The target is a cupin from Bacteroidota.

Target sequence: MNIEDHLKFKEGKPAVLTVRKTDQLTLLAIGLMKDQVLKKHKTAVPATLIVVKGAILFGLGGEKIPLTAHDVFQIPVNEIHHVKGMDSKNIFILLKENNTN

Starting antibody Fv, with heavy (HC) and light (LC) chains each numbered sequentially: VH: QVQLQQPGAELVKPGASVKLSCKASGYRFLIYYIHWVKQRPGRGLEWIGRIFPDDGETKYNEKFKSKATLTVDKPSSTAYMQLSSLTSEDSAVYYCARATYYANKGTGYWGQGTTVTVSS VL: QAVVTQESALTTSPGETVTLTCRSSTGSDELPRFANWVQEKPDHLFTGLIGGTTKRLPGVPARFSGSLIGNKAALTITGAQTEDEAIYFCALFYNLQWVFGGGTKLTVL

Here is the predicted structure of the unmutated complex.
């Protein structure tokens, strides 16, 4: 599977691809065009963000955190955040660790 | 490779204004905060404010809200700070610094500073 | 009006471990990772060392580390070297603003 080939970039909504989902983890690929925003619900589990292509701004607590290709970011549990695409095409991975305890 | 180039000195008269430049290179200018810091001998460092180049959003230290104005010129990748109504209290070295990572809380890359001298 | 307090001066020797501290007078509720440490060498040569209280910035030698000790941010130099002689400023992030301490002059002799 090539993630970029399976992401369908379009105006209006971010591209979302479920790469893998098990009882222990959820692995998503997210595609954003320039200025597209991923509005986030609460995340109750630890999540890791990995930028594959382009650049994004991770909005957290009134701060804008630049993340570019190959950057890894740990998303704080239960904190409201959003993501904005900065290049024409931007791709990042979300790895969510499901609690089994 | 990240570089912030500032002029070495500015000599200005009381009551005038000065516009200090900070030319950025070696990185994506638009997506990192630029901070400005004042240093006077024996007085340490004072944070003046920050600007986000992509959208021009600023935050200022309350002490400097009426003194400093932060702007950017996107095509030249240059940040500016204008100081107005200059007095001897404004004689200092002024630095620009780029944020490094983690909510723009680290200032890892500093310009060499511009020495502003306010004298008659 | 937050005031950030640092030791005015410390002396160490090459190979020794030294810890510089930084605290707020206001009893800030900010998270530990909001402290920054910056090194000043002659002639106005500033280098960022630590951001987010514990995160060593790119290119900073491993002997530098940041932590919390009680209600203070701390910069520890493990195995100090003669080139570490400098002034070290901390800055605390408070109400979307940075407040700098007065700086600690570190002498390595």
């Amino acid at each position: 599977m090539n993630i970029e080939d399976h992401l369908k970039f379009k105006e209006g909504k971010p591209a979302v691809l479920t790469v893998r989902k098990t009882d222990q983890l959820t692995l998503l690929a997210i595609g954003l065009m320039k200025d597209q925003v991923l509005k986030k619900h609460k995340t109750a589990v630890p999540a890791t963000l990995i930028v594959v292509k382009g650049a994004i701004l991770f909005g957290l607590g009134g701060e804008k955190i630049p993340l570019t290709a190959h950057d890894v970011f740990q998303i704080p549990v239960n904190e409201i955040h959003h993501v904005k695409g900065m290049d024409s095409k931007n791709i990042f991975i979300l790895l969510k660790e499901n609690n089994t305890n | 490779q990240v570089q912030l180039q500032q002029p070495g000195a500015e000599l200005v008269k009381p009551g005038a204004s000065v516009k200090l430049s900070c030319k950025a290179s070696g990185y994506r200018f638009l997506i990192y905060y630029i901070h400005w810091v004042k240093q006077r001998p024996g007085r340490g460092l004072e944070w003046i404010g920050r600007i986000f180049p992509d959208d021009g959003e600023t935050k200022y230290n309350e002490k400097f809200k009426s003194k400093a104005t932060l702007t950017v010129d996107k095509p030249s990748s240059t940040a500016y700070m204008q100081l107005s109504s200059l007095t001897s209290e404004d004689s200092a070295v002024y630095y620009c610094a780029r944020a490094t990572y983690y909510a723009n809380k680290g200032t890892g890359y500093w310009g060499q500073g511009t020495t502003v001298t306010v004298s008659s | 009006q937050a005031v950030v307090t640092q030791e005015s001066a410390l002396t160490t020797s090459p190979g020794e471990t030294v810890t510089l501290t930084c605290r707020s007078s206001t009893g800030s509720d900010e998270l530990p990772r909001f402290a920054n440490w910056v090194q000043e060498k002659p002639d106005h040569l500033f280098t960022g060392l630590i951001g987010g209280t514990t995160k060593r910035l790119p290119g900073v030698p491993a002997r530098f580390s940041g932590s919390l000790i009680g209600n203070k941010a701390a910069l520890t130099i493990t195995g100090a070297q003669t080139e570490d002689e400098a002034i070290y400023f901390c800055a605390l992030f408070y109400n979307l603003q940075w407040v700098f301490g007065g700086g600690t002059k570190l002498t390595v002799l």

Every structure and binding outcome here comes from prediction, and none has been measured.

The first candidate pairs HC Y102→K with HC N104→I, and scoring places its predicted binding below the starting design, which stays the reference. In that design's CDR-H3, HC Y102 rests against the target's F73 and HC N104 just brushes the target's E63. With both replaced, the model cannot place the antibody with confidence. Losing the contact between two aromatic rings may matter, but either mutation could be responsible.

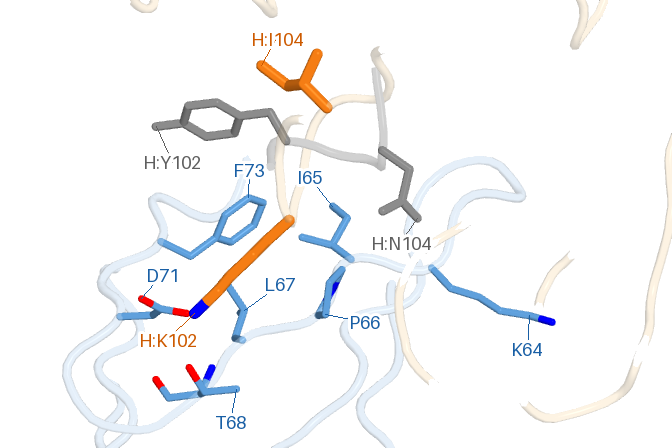
HC Y102→K and N104→I are laid onto the earlier pose near target I65, P66 and F73, with old side chains gray, new ones orange and target residues blue. In every panel, a dashed line is a polar contact in that particular model; the text counts only contacts that most of the models share.

Next come HC I31→L and HC Y33→W in CDR-H1. The model says they leave the interface about as strong, so the reference stands. Leucine covers the same nonpolar patch as isoleucine, the target's L57, P66 and M86, and tryptophan lies against target K64 as tyrosine did. Elsewhere, HC D54 gains contact with target M86 while HC Y102 slips off target F73.

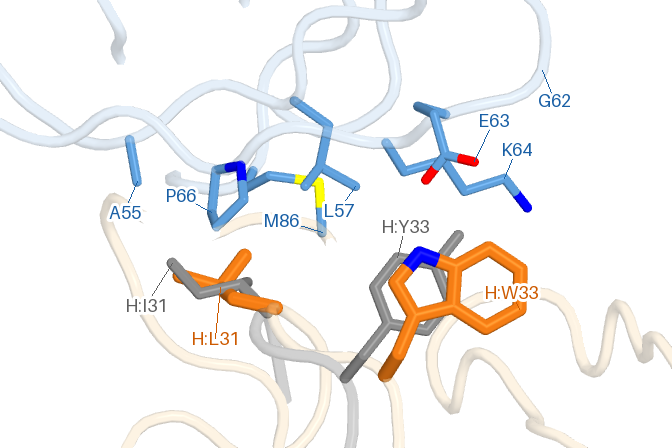
HC I31→L and Y33→W are shown with target L57, K64, P66 and M86.

With HC E57→D and LC F93→E, the candidate is predicted to bind about as well as the reference, and is not kept. The shorter acid in CDR-H2 preserves the salt bridge to target K64. In CDR-L3, a phenylalanine that grazed target E63 becomes a negative charge beside another negative charge. New contacts may offset that repulsion: HC Y101 meets target E63, and HC K105 reaches target T68 and D71.

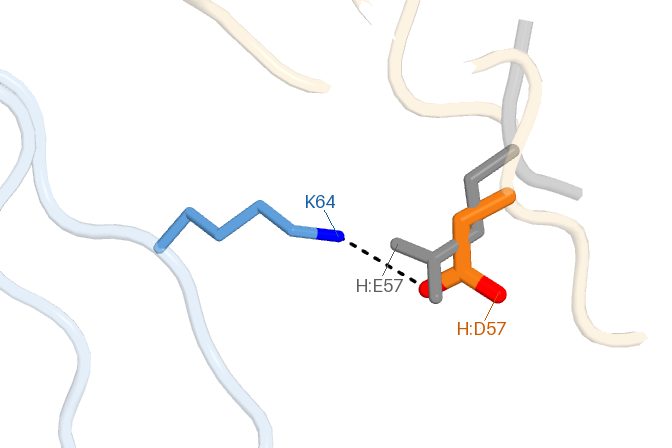
HC E57→D is shown with target K64.

Scoring puts HC Y102→H with LC F93→K above the reference in predicted binding, and this candidate takes its place. The lysine turns a marginal contact with target E63 into a salt bridge, while the histidine only skims target I65, P66 and F73. HC R50 also gains a hydrogen bond to the backbone of target G62, and LC L96 settles against target G62 and E63. Charge pairing is a plausible explanation, though the two mutations are not tested separately.

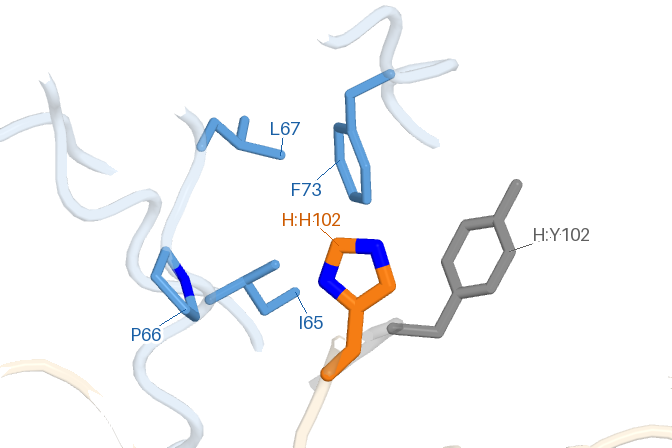
HC Y102→H is shown with target I65, P66 and F73.

HC Y101→P, in CDR-H3, weakens the interface according to the model and is dropped. In the reference, the tyrosine lies against target D71 and hydrogen bonds to it. Proline has no donor to offer and makes only glancing contact with target P66, while LC L96 loses touch with target G62. The missing bond and a more constrained loop could both contribute.

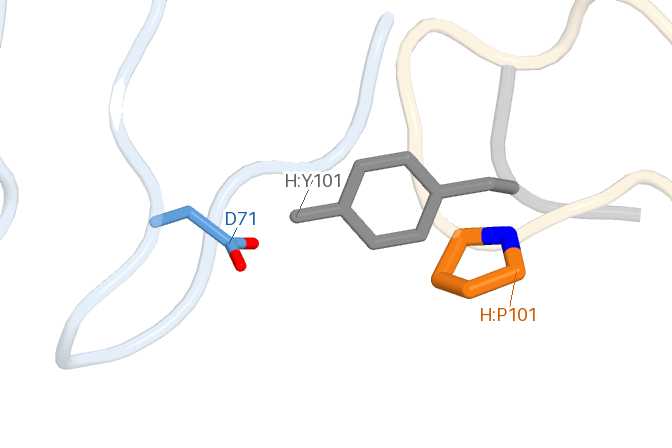
HC Y101→P is shown with target D71.

The HC F52→Y candidate is predicted to be a far worse binder than the reference, which stays. Both rings sit in CDR-H2 against target L57 and K64, but with tyrosine, HC I31 loses target L57 and LC L96 loses target G62. The added hydroxyl may be awkward to fit beside a nonpolar surface, although the contacts alone hardly explain so large a drop.

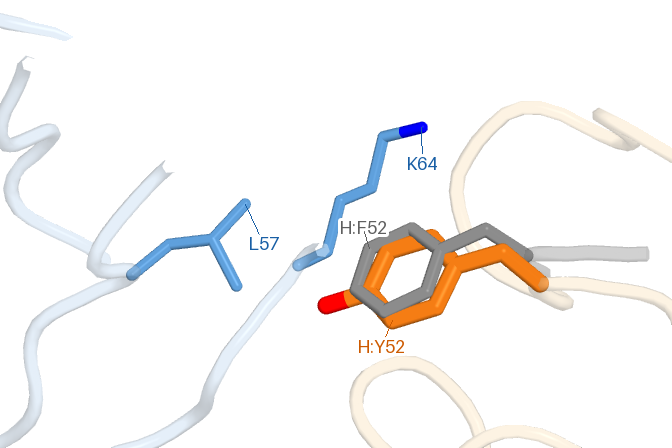
HC F52→Y is shown with target L57 and K64.

At the same position, HC F52→M scores above the reference for predicted binding and is carried forward. Methionine keeps the contacts with target L57 and K64. Around it, HC R28 gains target A55 and HC D54 gains target L57, though that aspartate also comes near the like charge of target D35. Taken with the tyrosine result, this suggests that a slim, flexible, nonpolar side chain lets its neighbors fit more closely than a ring does.

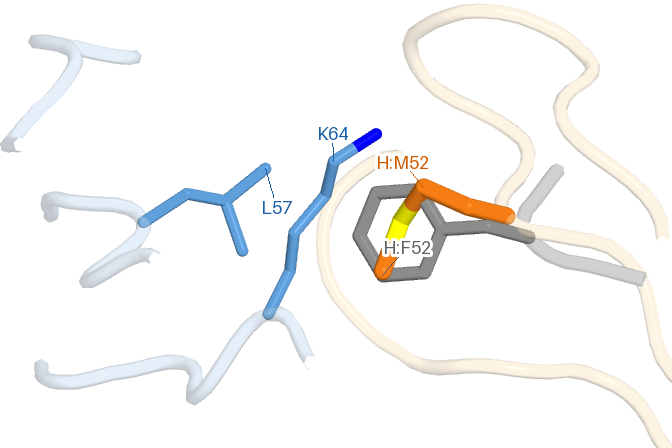
HC F52→M is shown with target L57 and K64.

The model says HC L30→I with HC Y32→V weakens the interface, so neither is kept. HC position 30 only brushes target M86 with either residue. The clearer change is at HC position 32, where tyrosine lay against target P66 and the shorter valine scarcely reaches it. Aromatic rings pair well with proline, making this the likelier cost. HC R28 also trades its contact with target A55 for a hydrogen bond to the backbone of target M86.

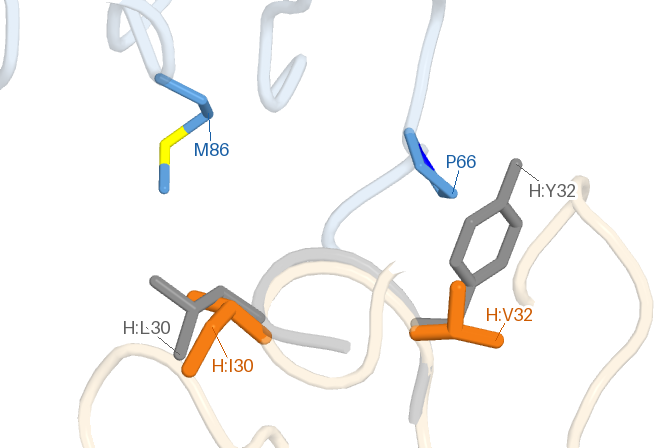
HC L30→I and Y32→V are shown with target P66 and M86.

Combining HC R50→P and HC D54→Q in CDR-H2 gives a far worse predicted binder than the reference, and the pair is discarded. Proline has no lasting contact where arginine formed a salt bridge with target E63. Glutamine stays against target M86 but gives up the aspartate's salt bridge to target K84 and its contact with target L57, which HC M52 also loses. Removing the negative charge near target D35 apparently cannot make up for all this.

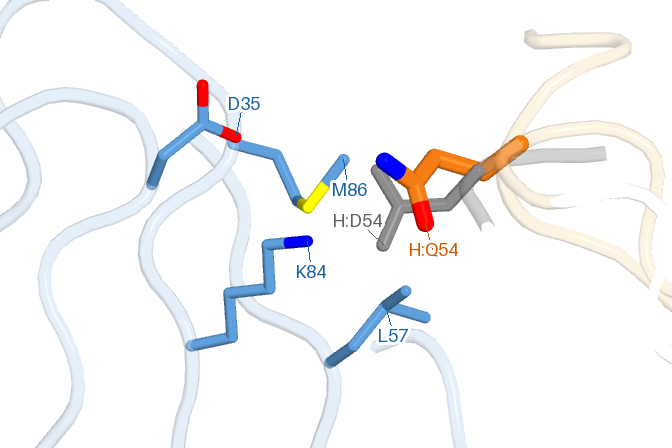
HC D54→Q is shown with target D35, L57, K84 and M86.

Scoring places HC R28→N with HC I31→P far below the reference in predicted binding, so the reference holds. The arginine in CDR-H1 touched target A55 and formed a salt bridge with target D87, and the short, neutral asparagine does neither. Proline retains only target P66 from the nonpolar patch, and HC D54 loses target M86 too. Both mutations remove contacts, so the cost cannot be assigned to one.

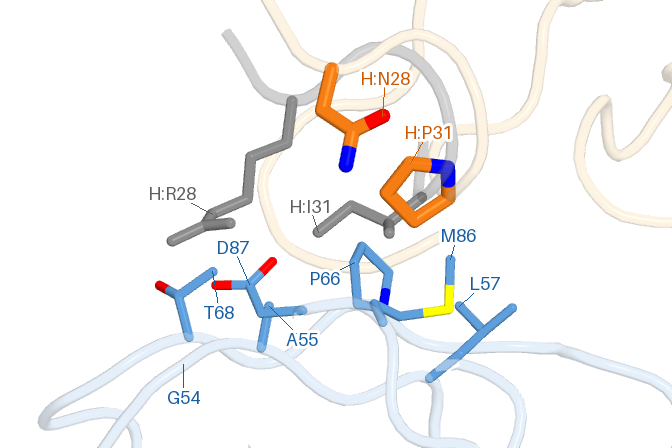
HC R28→N and I31→P are shown with target A55, L57, P66, M86 and D87.

On its own, HC I31→V weakens the modelled interface and is left behind. Valine still touches target L57, P66 and M86, so the set of contacts does not explain the result. Being one carbon smaller, it probably fills the space over that patch less completely.

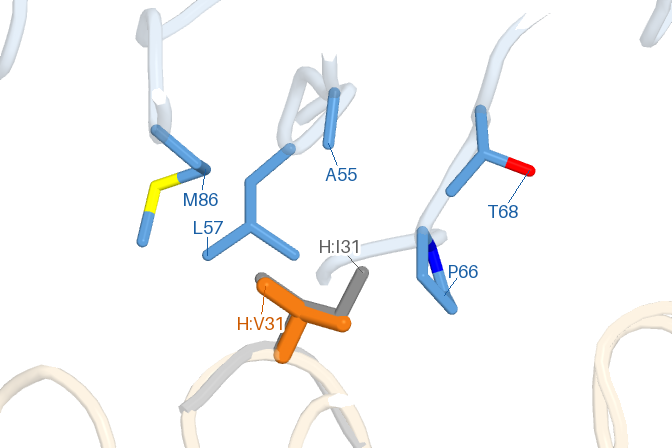
HC I31→V is shown with target L57, P66 and M86.

The HC A103→V candidate is expected to bind about as well as the reference, which is unchanged. Alanine at this CDR-H3 position sits against target E63, whereas valine has no consistent partner. That small contact seems to contribute little.

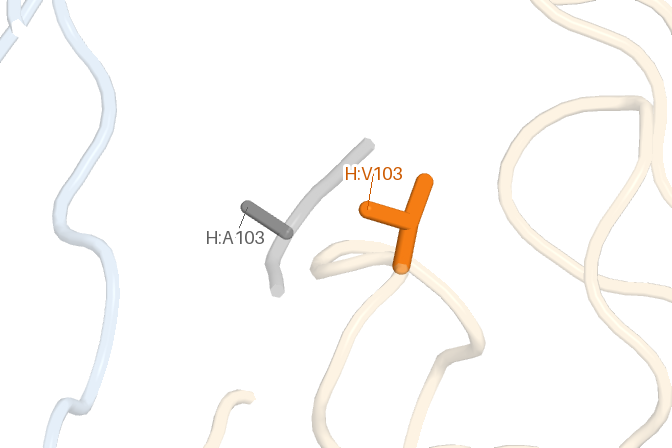
HC A103→V is shown with the old binder laid onto the new pose and no target residue close enough to draw.

HC R28→N together with LC K93→Y scores below the reference for predicted binding and is not adopted. Asparagine only grazes target D87, without the arginine's salt bridge or its contact with target A55. Tyrosine lies against target E63 and hydrogen bonds to it, replacing the lysine's salt bridge. Both mutations remove a positive charge facing a target acid, which may be why the pair falls short.

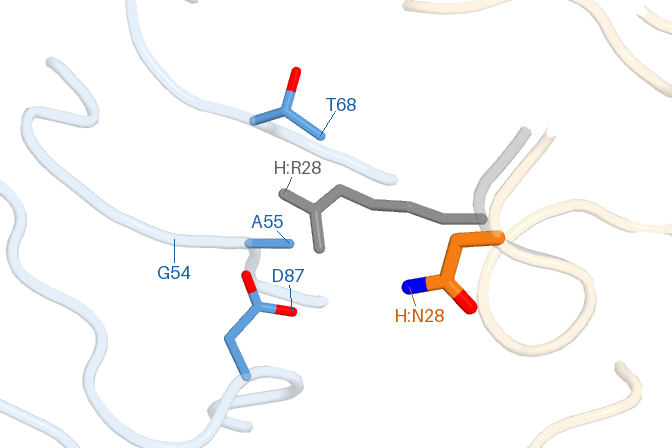
HC R28→N is shown with target A55 and D87.

The model says HC R28→T with LC L96→T greatly weakens the interface, and the reference remains. Neither threonine holds a contact with the target. The HC mutation gives up target A55 and the salt bridge to target D87, while the LC mutation removes a CDR-L3 leucine from target E63. Short polar side chains seem to lack the reach needed, though their separate costs are unknown.

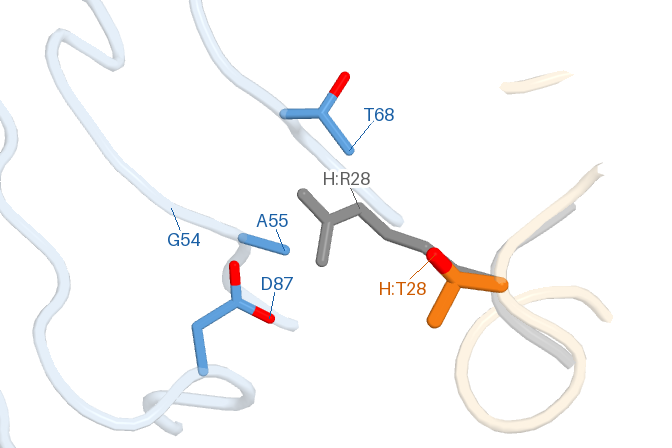
HC R28→T is shown with target A55 and D87.

HC D54→W makes a far worse predicted binder than the reference and is set aside. Tryptophan touches target K34, L57 and M86 and removes the like charge near target D35, but it cannot form the salt bridge with target K84. Elsewhere, HC Y101 gains contact with target D71 and HC R28 loses target A55. As a single mutation, it is better evidence than the glutamine candidate that this site favors a small acid, though bulk may add to the penalty.

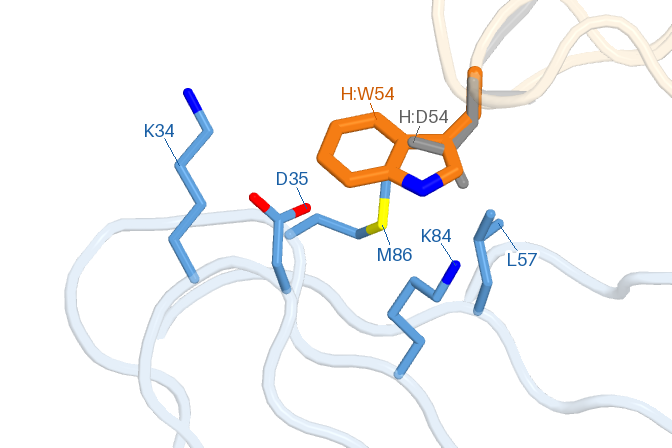
HC D54→W is shown with target K34, D35, L57, K84 and M86.

Scoring puts HC T100→V level with the reference in predicted binding, so the threonine stays. Neither residue makes steady contact with the target from this spot in CDR-H3. Exchanging a hydroxyl for a similarly sized methyl appears to matter little here.

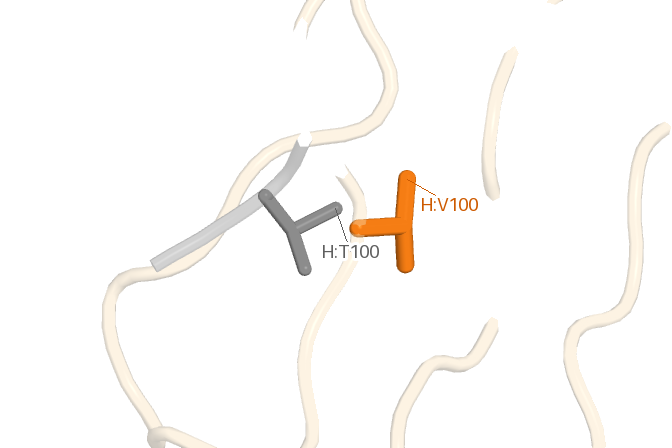
HC T100→V is shown with no target residue close enough to draw.

The model says HC I31→L with HC N104→Q strengthens the interface, and this candidate becomes the reference. Leucine again covers target L57, P66 and M86. Where asparagine only brushed target E63, the longer glutamine lies against target F73 and Q74 and hydrogen bonds to the backbone of the latter. HC R28 loses target A55, and HC M52 loses target L57. The glutamine's new contacts are the likelier source of the gain, but neither mutation is tested alone.

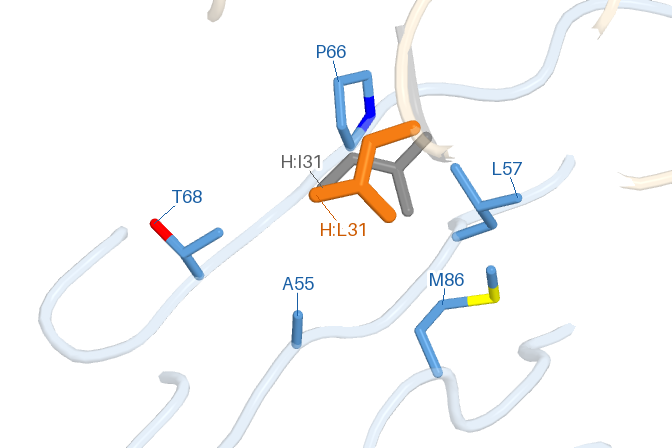
HC I31→L is shown with target L57, P66 and M86.

That candidate is the best overall, with a confidently modelled interface and far better predicted binding than the starting design. It carries HC I31→L, F52→M, Y102→H and N104→Q, plus LC F93→K.

Final sequence: VH: QVQLQQPGAELVKPGASVKLSCKASGYRFLLYYIHWVKQRPGRGLEWIGRIMPDDGETKYNEKFKSKATLTVDKPSSTAYMQLSSLTSEDSAVYYCARATYHAQKGTGYWGQGTTVTVSS VL: QAVVTQESALTTSPGETVTLTCRSSTGSDELPRFANWVQEKPDHLFTGLIGGTTKRLPGVPARFSGSLIGNKAALTITGAQTEDEAIYFCALKYNLQWVFGGGTKLTVL

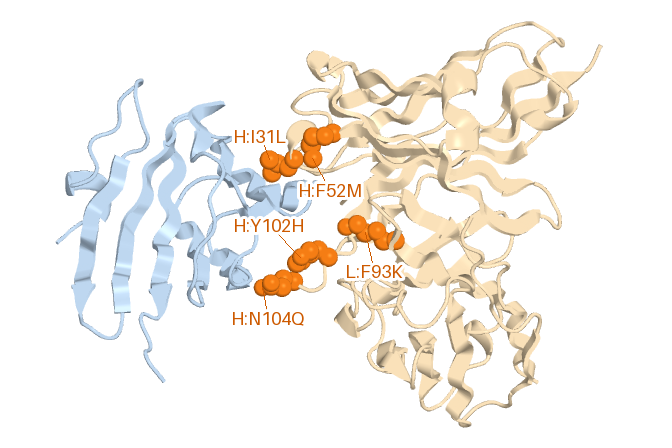
The whole final complex has the target in pale blue, the binder in pale orange and the side chains that differ from the start as orange spheres.

Against this target, the predictions favor matched charges around a closely fitted nonpolar patch. Positive side chains meet the target's acids: HC R28 pairs with D87, HC R50 and LC K93 with E63, and HC K105 with D71. Acids meet the target's lysines: HC D54 pairs with K84, and HC D55 and E57 with K64. Aspartate also appears to serve at HC position 57.

The patch formed by target L57, P66 and M86 favors leucine or isoleucine at HC position 31, with an aromatic ring at HC position 32 over the proline. Target K64 is met by HC Y33 and by HC position 52, where methionine is preferred to either ring tried. In the best model, HC H102 and Q104 extend the interface across target I65, F73 and Q74, and LC L96 covers target G62 and E63.

The predictions argue against tyrosine at HC position 52, tryptophan at HC position 54, proline in place of HC Y101 and shrinking HC position 31 to valine. Every candidate that gives up a salt bridge or introduces a proline is predicted to bind worse, though most carry a second mutation. Valine at HC position 100 or 103 is tolerated but brings no predicted gain.